# Designing a nanobody against a Paenibacillus HPr protein

A binder at this site has to cover exposed nonpolar side chains on helices while accommodating the charged residues and polar loop backbone around them, which give up water only at a cost. The target was an HPr family phosphocarrier protein from Paenibacillus, possibly a single domain of it.

Target sequence: MEKQFTIKNPQGIHARPAGAIMKKATEYANAQIMLEFNGRKVSAKSITGVLTLGMKAGDIITVSAEGDQAAEAIDAVGAVLETVLD

Starting nanobody (VHH): QVQLVESGGGLAKPGGSLRLSCVATGTLGEVIELGWYRQAPGKDRELVAEIVYPDRINYADSVKGRFTISRDDAKNAVYLQMSDLKSEDTAVYYCNIKTVSYRGGRPIIDSYWGQGTRVTVSS

Co-folded model of the target and the binder:
């Protein structure tokens, strides 16, 4: 199960937005949640993984999940990806 | 150069306590993870406890309820309070700190390790 989301943060995904993504993903304890960009796939629950994707404003990110509440997890994590955090 | 210096290891009896300290020298970048790992003789290095930016704390199941990780940002220090020590806690304990910096917008992750401090728990 997967959906695509567009990064809205003008500065891209630095430590604070990356931390917010990881925190949201960890609320779904029984779901495996992955972010994919430019052929790289990382766990949304890993702050170093999220940071290393190098996501910038306007980038299209694929969010996929398996497990409990996978659809809800995708939407929740995707919403954070499209949130502007300073 | 950044160097991590661990201290506080030593000999303890079962049920005893030790407090490990790790102090970073030099200038750290933006800290995104810091934690303690351990390696027993003949085994792989394993995570014991970590703090993930901004404040998420994780413990290995084997130490939950017995060990507490903490930090002091003013001192660039991370601590591990070990209580109710068991023989299986015998290992060399390593401090790890990961930082992020940006060069041309590209994230650079640096990982720093200490030299290790030995903990021995025996009767």
């Amino acid at each position: 199960m997967e959906k695509q989301f567009t990064i809205k943060n003008p500065q891209g995904i630095h430590a604070r937005p990356a931390g917010a993504i990881m925190k949201k993903a960890t609320e779904y304890a029984n779901a495996q949640i992955m972010l994919e960009f430019n052929g790289r796939k990382v766990s949304a629950k890993s702050i170093t993984g999220v940071l290393t994707l190098g996501m910038k404003a306007g980038d299209i990110i694929t969010v996929s999940a398996e497990g409990d509440q996978a659809a809800e997890a995708i939407d929740a994590v995707g919403a954070v990806l499209e949130t502007v955090l300073d | 150069q950044v160097q991590l210096v661990e201290s506080g290891g030593g000999l303890a009896k079962p049920g005893g306590s030790l407090r490990l300290s790790c102090v970073a020298t030099g200038t750290l970048g933006e800290v995104i993870e810091l934690g303690w790992y351990r390696q027993a003789p003949g085994k792989d290095r394993e995570l014991v406890a970590e703090i993930v930016y901004p404040d998420r704390i994780n413990y290995a199941d084997s130490v939950k309820g017995r060990f507490t990780i903490s930090r002091d940002d003013a001192k660039n220090a991370v601590y591990l309070q070990m209580s109710d020590l068991k023989s299986e806690d015998t290992a060399v304990y390593y401090c790890n700190i990961k930082t992020v910096s940006y060069r041309g917008g590209r994230p650079i992750i640096d990982s720093y390790w200490g030299q290790g401090t030995r903990v021995t728990v025996s009767s």

All structures and outcomes here were computed, and no affinity was measured. Numbering is sequential along each chain and follows no antibody scheme.

In the starting model, binder I32, V100, P107 and I109 surrounded target L51, while binder E33, V52 and Y53 met target I47. Binder Y102 reached target H14 and A15, and binder R56 lay against target M22 and T26. Each round altered the current lead, the best design up to that point.

Round 1. In the variant with Y to L at position 102, predicted recognition of the target was poorer than in the starting design. This CDR3 tyrosine had rested against target H14 and hydrogen bonded to the backbone of target A15. The variant could not be placed reliably, perhaps because leucine offers neither the ring nor the hydroxyl.

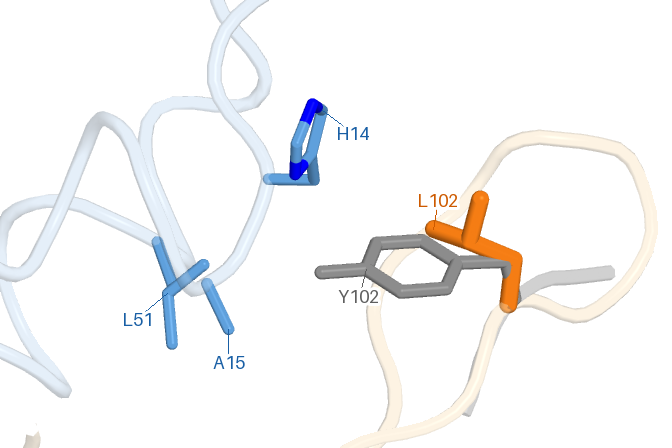
Y to L at position 102, with the old side chain gray, the new one orange, and target H14, A15 and L51 blue. The close-ups each come from a single predicted structure, whose polar contacts are dashed; the discussion ignores those that don't recur across predictions.

Round 2. Y to G at position 53 with Y to I at position 102: a worse predicted binder than the current lead. Binder Y53, in CDR2, had covered target A15 and I47. With both rings gone, no dependable binding mode emerged, and the loss could not be assigned to either change.

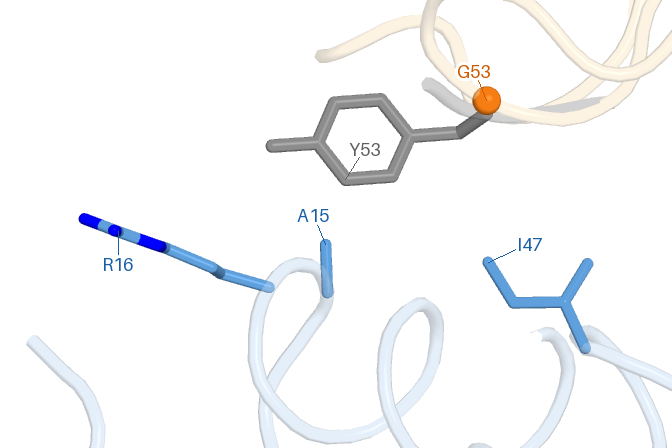
Y to G at position 53, overlaid on the earlier pose, near target A15, R16 and I47.

Round 3. Two charged replacements in the binder, Y to D at position 53 and P to K at position 107, weakened predicted binding. The old residues had touched target A15 and I47, and target L51 and G54, respectively. The variant's placement was uncertain, but burying charges against such nonpolar surfaces was a plausible cost.

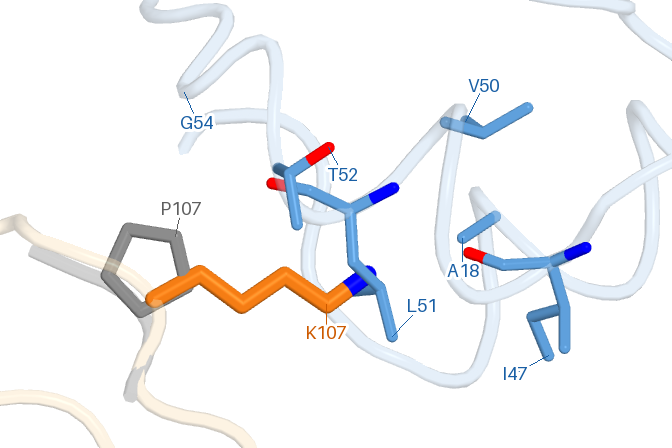
P to K at position 107, overlaid on the earlier pose, near target L51, T52 and G54.

Round 4. The predicted affinity conferred by P to G at position 107 far exceeded that of the current lead, and the change was kept. Proline had leaned on target L51 and G54, whereas glycine formed a backbone-to-backbone hydrogen bond with L51. Glycine has the amide hydrogen that proline lacks and much more conformational freedom, which probably let CDR3 settle against the target. Binder Y102 also gained contact with target L51, and binder R106 with target T52, although R106 came near the like charge of target R40.

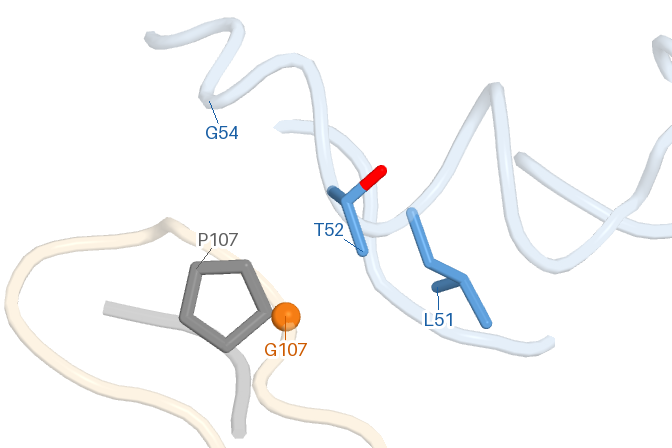
P to G at position 107, beside target L51, T52 and G54.

Round 5. In the variant with Y to W at position 102, modelled recognition was far poorer than in the current lead. Tryptophan still touched target H14 and L51, and binder I109 gained contact with L51, but the hydrogen bond to the backbone of target A15 disappeared. This suggested that aromatic bulk could not substitute for a well-placed tyrosine hydroxyl.

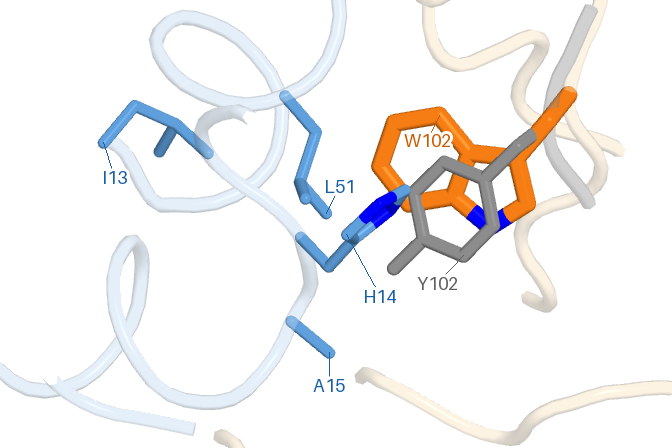
Y to W at position 102, with target I13, H14, A15 and L51.

Round 6. Y to V at position 53 with Y to N at position 102: a much worse predicted binder. No reliable complex was obtained. Both replacements were shorter than tyrosine, so they may have failed to span target A15 and I47 from CDR2, or to reach the A15 backbone from CDR3.

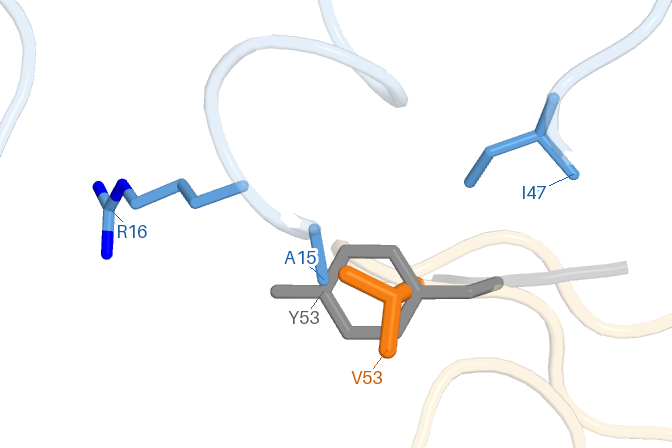
Y to V at position 53, near target A15, R16 and I47.

Round 7. Two aromatic replacements in the binder, R to F at position 56 and D to Y at position 110, left predicted binding about as it was and were not kept. In CDR2, phenylalanine retained arginine's contact with target M22 and traded target T26 for K23, apparently an even exchange. Binder position 110, in CDR3, had no consistent contact before or after.

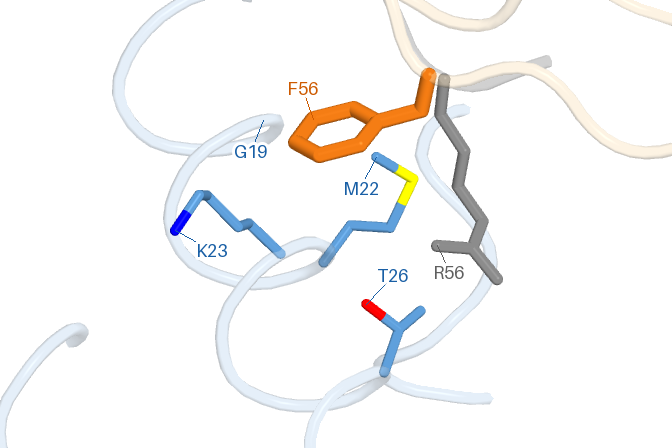
R to F at position 56, with target G19, M22, K23 and T26.

Round 8. The computed affinity conferred by E to M at position 30 and I to F at position 109 trailed far behind that of the current lead. Binder E30, in CDR1, had only grazed target A15, while I109, in CDR3, had sat on target T48 and T52. A rigid ring may have crowded those threonines, but the variant had no trustworthy placement and neither change was tested alone.

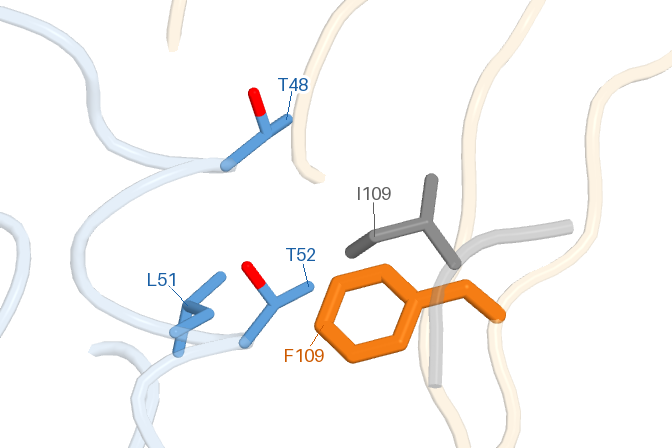
I to F at position 109, overlaid on the earlier pose, near target T48, L51 and T52.

Round 9. In the variant with E to Q at position 33 and P to I at position 54, predicted recognition improved, and both changes were carried forward. Binder Q33, in CDR1, brushed target I47 and T48 just as glutamate had, and binder position 54 still made no lasting contact. Its neighbour Y53, however, gained contact with target G19. Removing a charge beside a nonpolar patch or freeing the CDR2 backbone could each have helped.

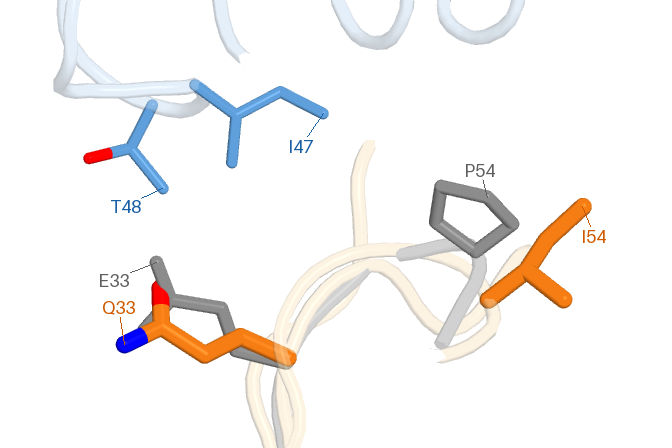
E to Q at position 33 and P to I at position 54, with target I47 and T48.

Round 10. R to L at position 56 with G to R at position 104: essentially no change in predicted binding, so the current lead stayed. Leucine held on to target M22 but lost arginine's packing and hydrogen bond with target T26. In CDR3, R104 turned a faint contact with target K56 into a backbone hydrogen bond, while binder I32 lost target A15. Gains and losses may have cancelled.

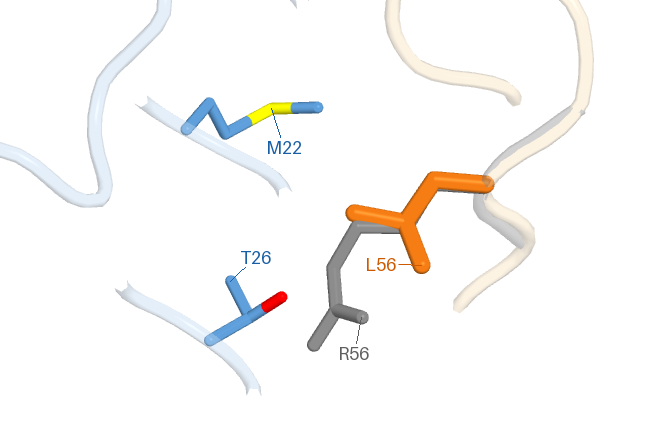
R to L at position 56, beside target M22 and T26.

Round 11. A CDR2 replacement in the binder, V to Y at position 52, greatly weakened predicted binding. Valine had touched both target M22 and I47, but tyrosine reached only M22. Binder Y53 left target A15 and picked up M22 and K23, binder I32 also lost A15, and binder R56 lost target T26. The larger side chain seemed to have pushed the surrounding interface out of register.

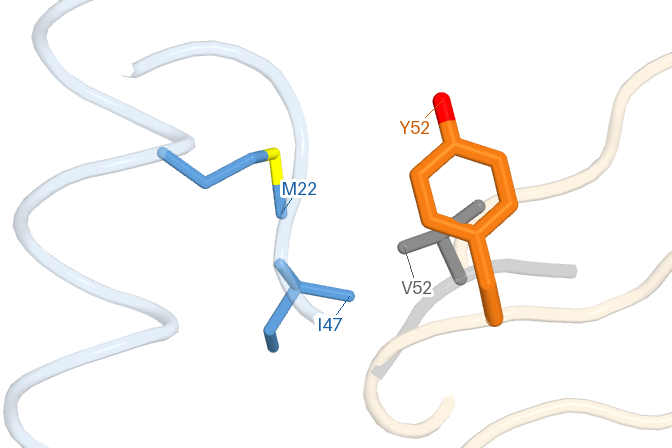
V to Y at position 52, with target M22 and I47.

Round 12. The expected affinity conferred by I to R at position 32 and Y to W at position 102 fell far below that of the current lead. Binder I32, in CDR1, had contacted target A15, I47 and L51, an unfavorable setting for a charge. The variant found no convincing orientation. Since tryptophan alone had been damaging in round 5, arginine's share was unclear.

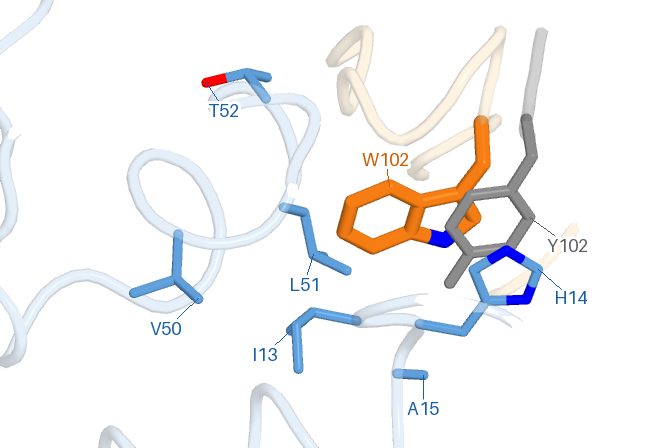
Y to W at position 102, overlaid on the earlier pose, near target H14, A15 and L51.

Round 13. In the variant with I to R at position 32 and V to G at position 52, modelled recognition was far poorer, with no well-defined complex. Both original side chains had covered target I47. Putting a charge at one position and leaving a gap at the other probably dismantled that hydrophobic cover.

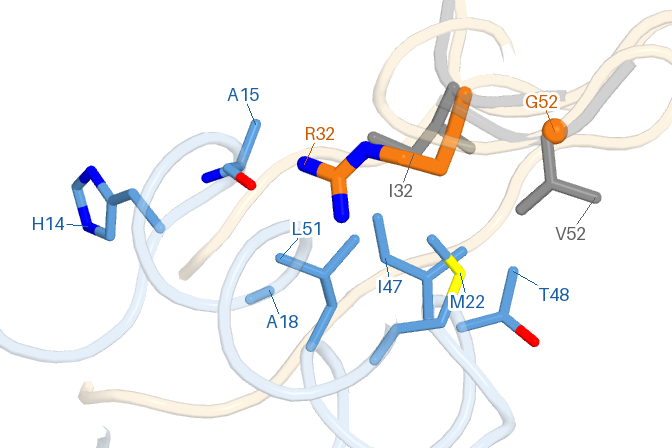
I to R at position 32 and V to G at position 52, overlaid on the earlier pose, near target A15, M22, I47 and L51.

Round 14. R to K at position 106 with I to P at position 109: a far worse predicted binder. Lysine stayed against target T52 and G54, still near positive target R40, but lacked arginine's hydrogen bond to the T52 backbone. Proline kept the contacts with target T48 and T52, yet binder I32 lost target A15 and I47. These CDR3 changes may therefore have disturbed the seating of CDR1 as well.

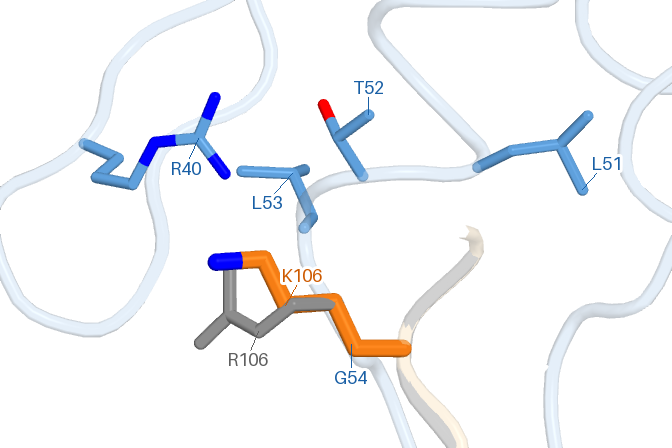
R to K at position 106, with target R40, T52 and G54.

Round 15. A CDR1 replacement in the binder, L to I at position 34, left computed binding about the same and was not adopted. Neither residue made persistent contact with the target, so exchanging these similarly sized nonpolar side chains presumably mattered little to the interface.

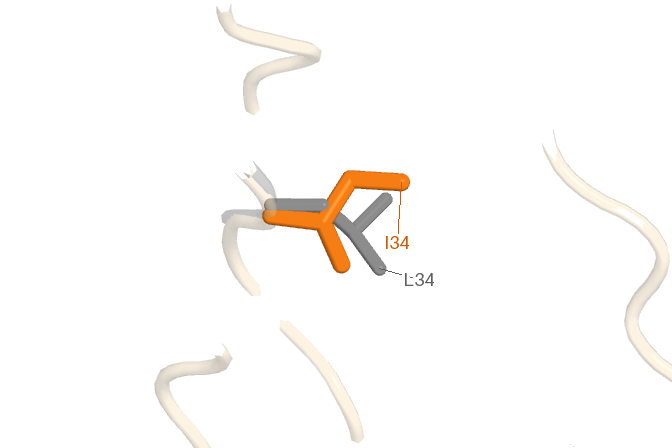
L to I at position 34, with no target residue close enough to draw.

Round 16. The predicted affinity conferred by K to T at position 98 and G to M at position 107 trailed that of the current lead by a wide margin. In CDR3, K98 had only skimmed target T48, whereas G107 had bonded to the backbone of target L51. Methionine might have hindered that close approach, though the paired changes and an uncertain placement left this unresolved.

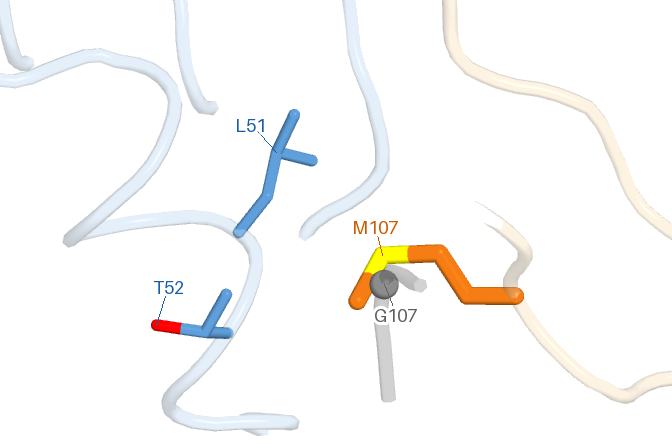
G to M at position 107, beside target L51 and T52.

Round 17. In the variant with Y to Q at position 53 and Y to H at position 102, predicted recognition was much poorer, and no reliable arrangement emerged. Binder Y53 had spread across target A15, R16, G19 and I47. Both replacements can form hydrogen bonds, but glutamine lacks a broad ring, and histidine probably lacked the reach to the backbone of target A15.

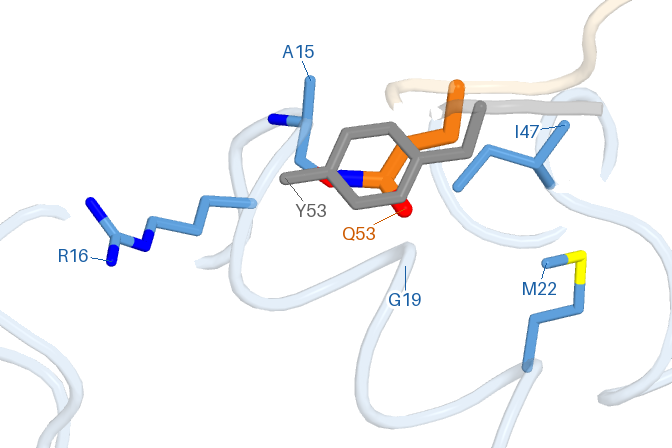
Y to Q at position 53, with target A15, R16, G19, M22 and I47.

Round 18. Two nonpolar replacements in the binder, R to F at position 56 and G to A at position 105, strengthened predicted binding and were both kept. Phenylalanine covered target M22 and T26 without arginine's hydrogen bond. In CDR3, alanine settled against target G54 and K56, where glycine had only grazed G54 and M55. Binder G104 gained a backbone hydrogen bond to target H14, while binder R106 lost its packing against target T52 and G54. The neutral pairing in round 7 pointed toward alanine as the source of the gain, but no variant isolated it.

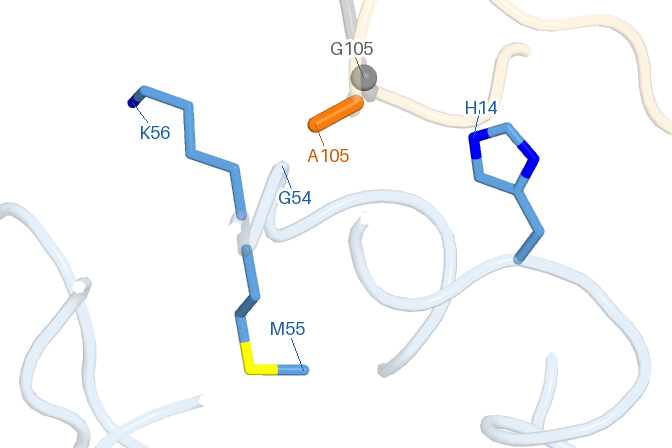
G to A at position 105, with target H14, G54, M55 and K56.

Round 19. The modelled affinity conferred by Y to N at position 102 and G to N at position 107 trailed that of the current lead. Both asparagines hydrogen bonded to target H14, and N107 also bonded to the backbone of target I13 and L51. However, binder position 102 lost target L51 and its bond to A15, and binder I32, A105 and I109 lost target A15, G54 and T48, respectively. The new polar contacts apparently did not repay those losses.

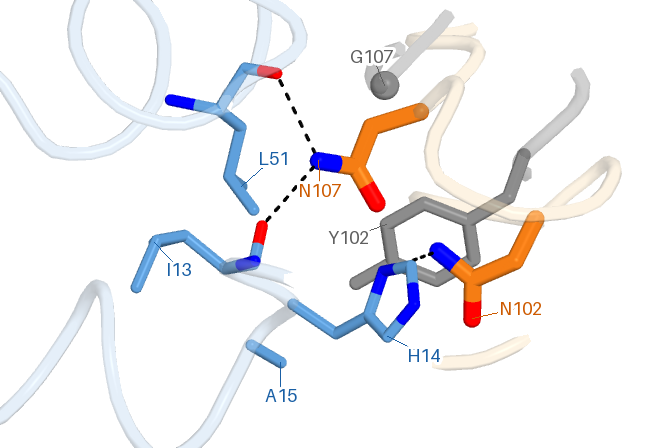
G to N at position 107 and Y to N at position 102, with target I13, H14, A15 and L51.

The best design overall came from round 18. It carried Q33, I54, F56, A105 and G107, had a confidently modelled interface, and was predicted to bind far better than the starting nanobody.

Final sequence: QVQLVESGGGLAKPGGSLRLSCVATGTLGEVIQLGWYRQAPGKDRELVAEIVYIDFINYADSVKGRFTISRDDAKNAVYLQMSDLKSEDTAVYYCNIKTVSYRGARGIIDSYWGQGTRVTVSS

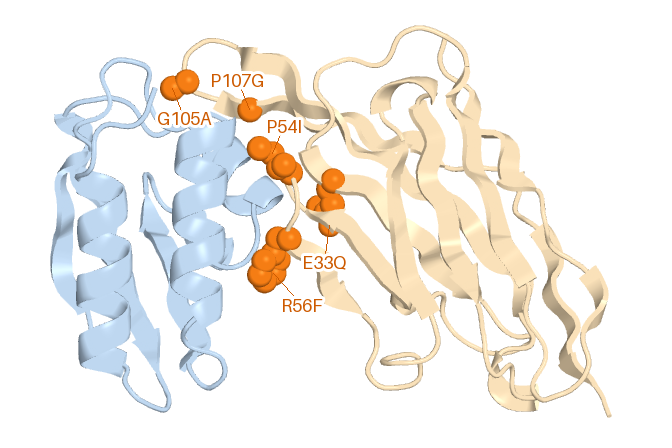
The whole final complex, with the target pale blue, the binder pale orange and side chains that differ from the start as orange spheres.

The predictions favored a close nonpolar cover over target A15, M22, I47 and L51, supplied by compact aliphatic side chains at binder I32, V52, V100 and I109 and by tyrosines at positions 53 and 102. The evidence was most direct for Y102, which combined ring packing with a bond to the target backbone, and for V52, where tyrosine fared badly. Support for I32, Y53 and I109 came only from paired changes. V100 was never varied, nor was binder D55, which formed a salt bridge with target K23.

In CDR3, the models favored glycine at position 107, bonded to the backbone of target L51. They also favored two binder pairs, neutral Q33 with I54 and small A105 with F56, although position 56 appeared to accept arginine or leucine too. They argued against placing charges on the nonpolar patch, adding bulk at position 52, replacing either tyrosine, or giving up established packing for additional hydrogen bonds.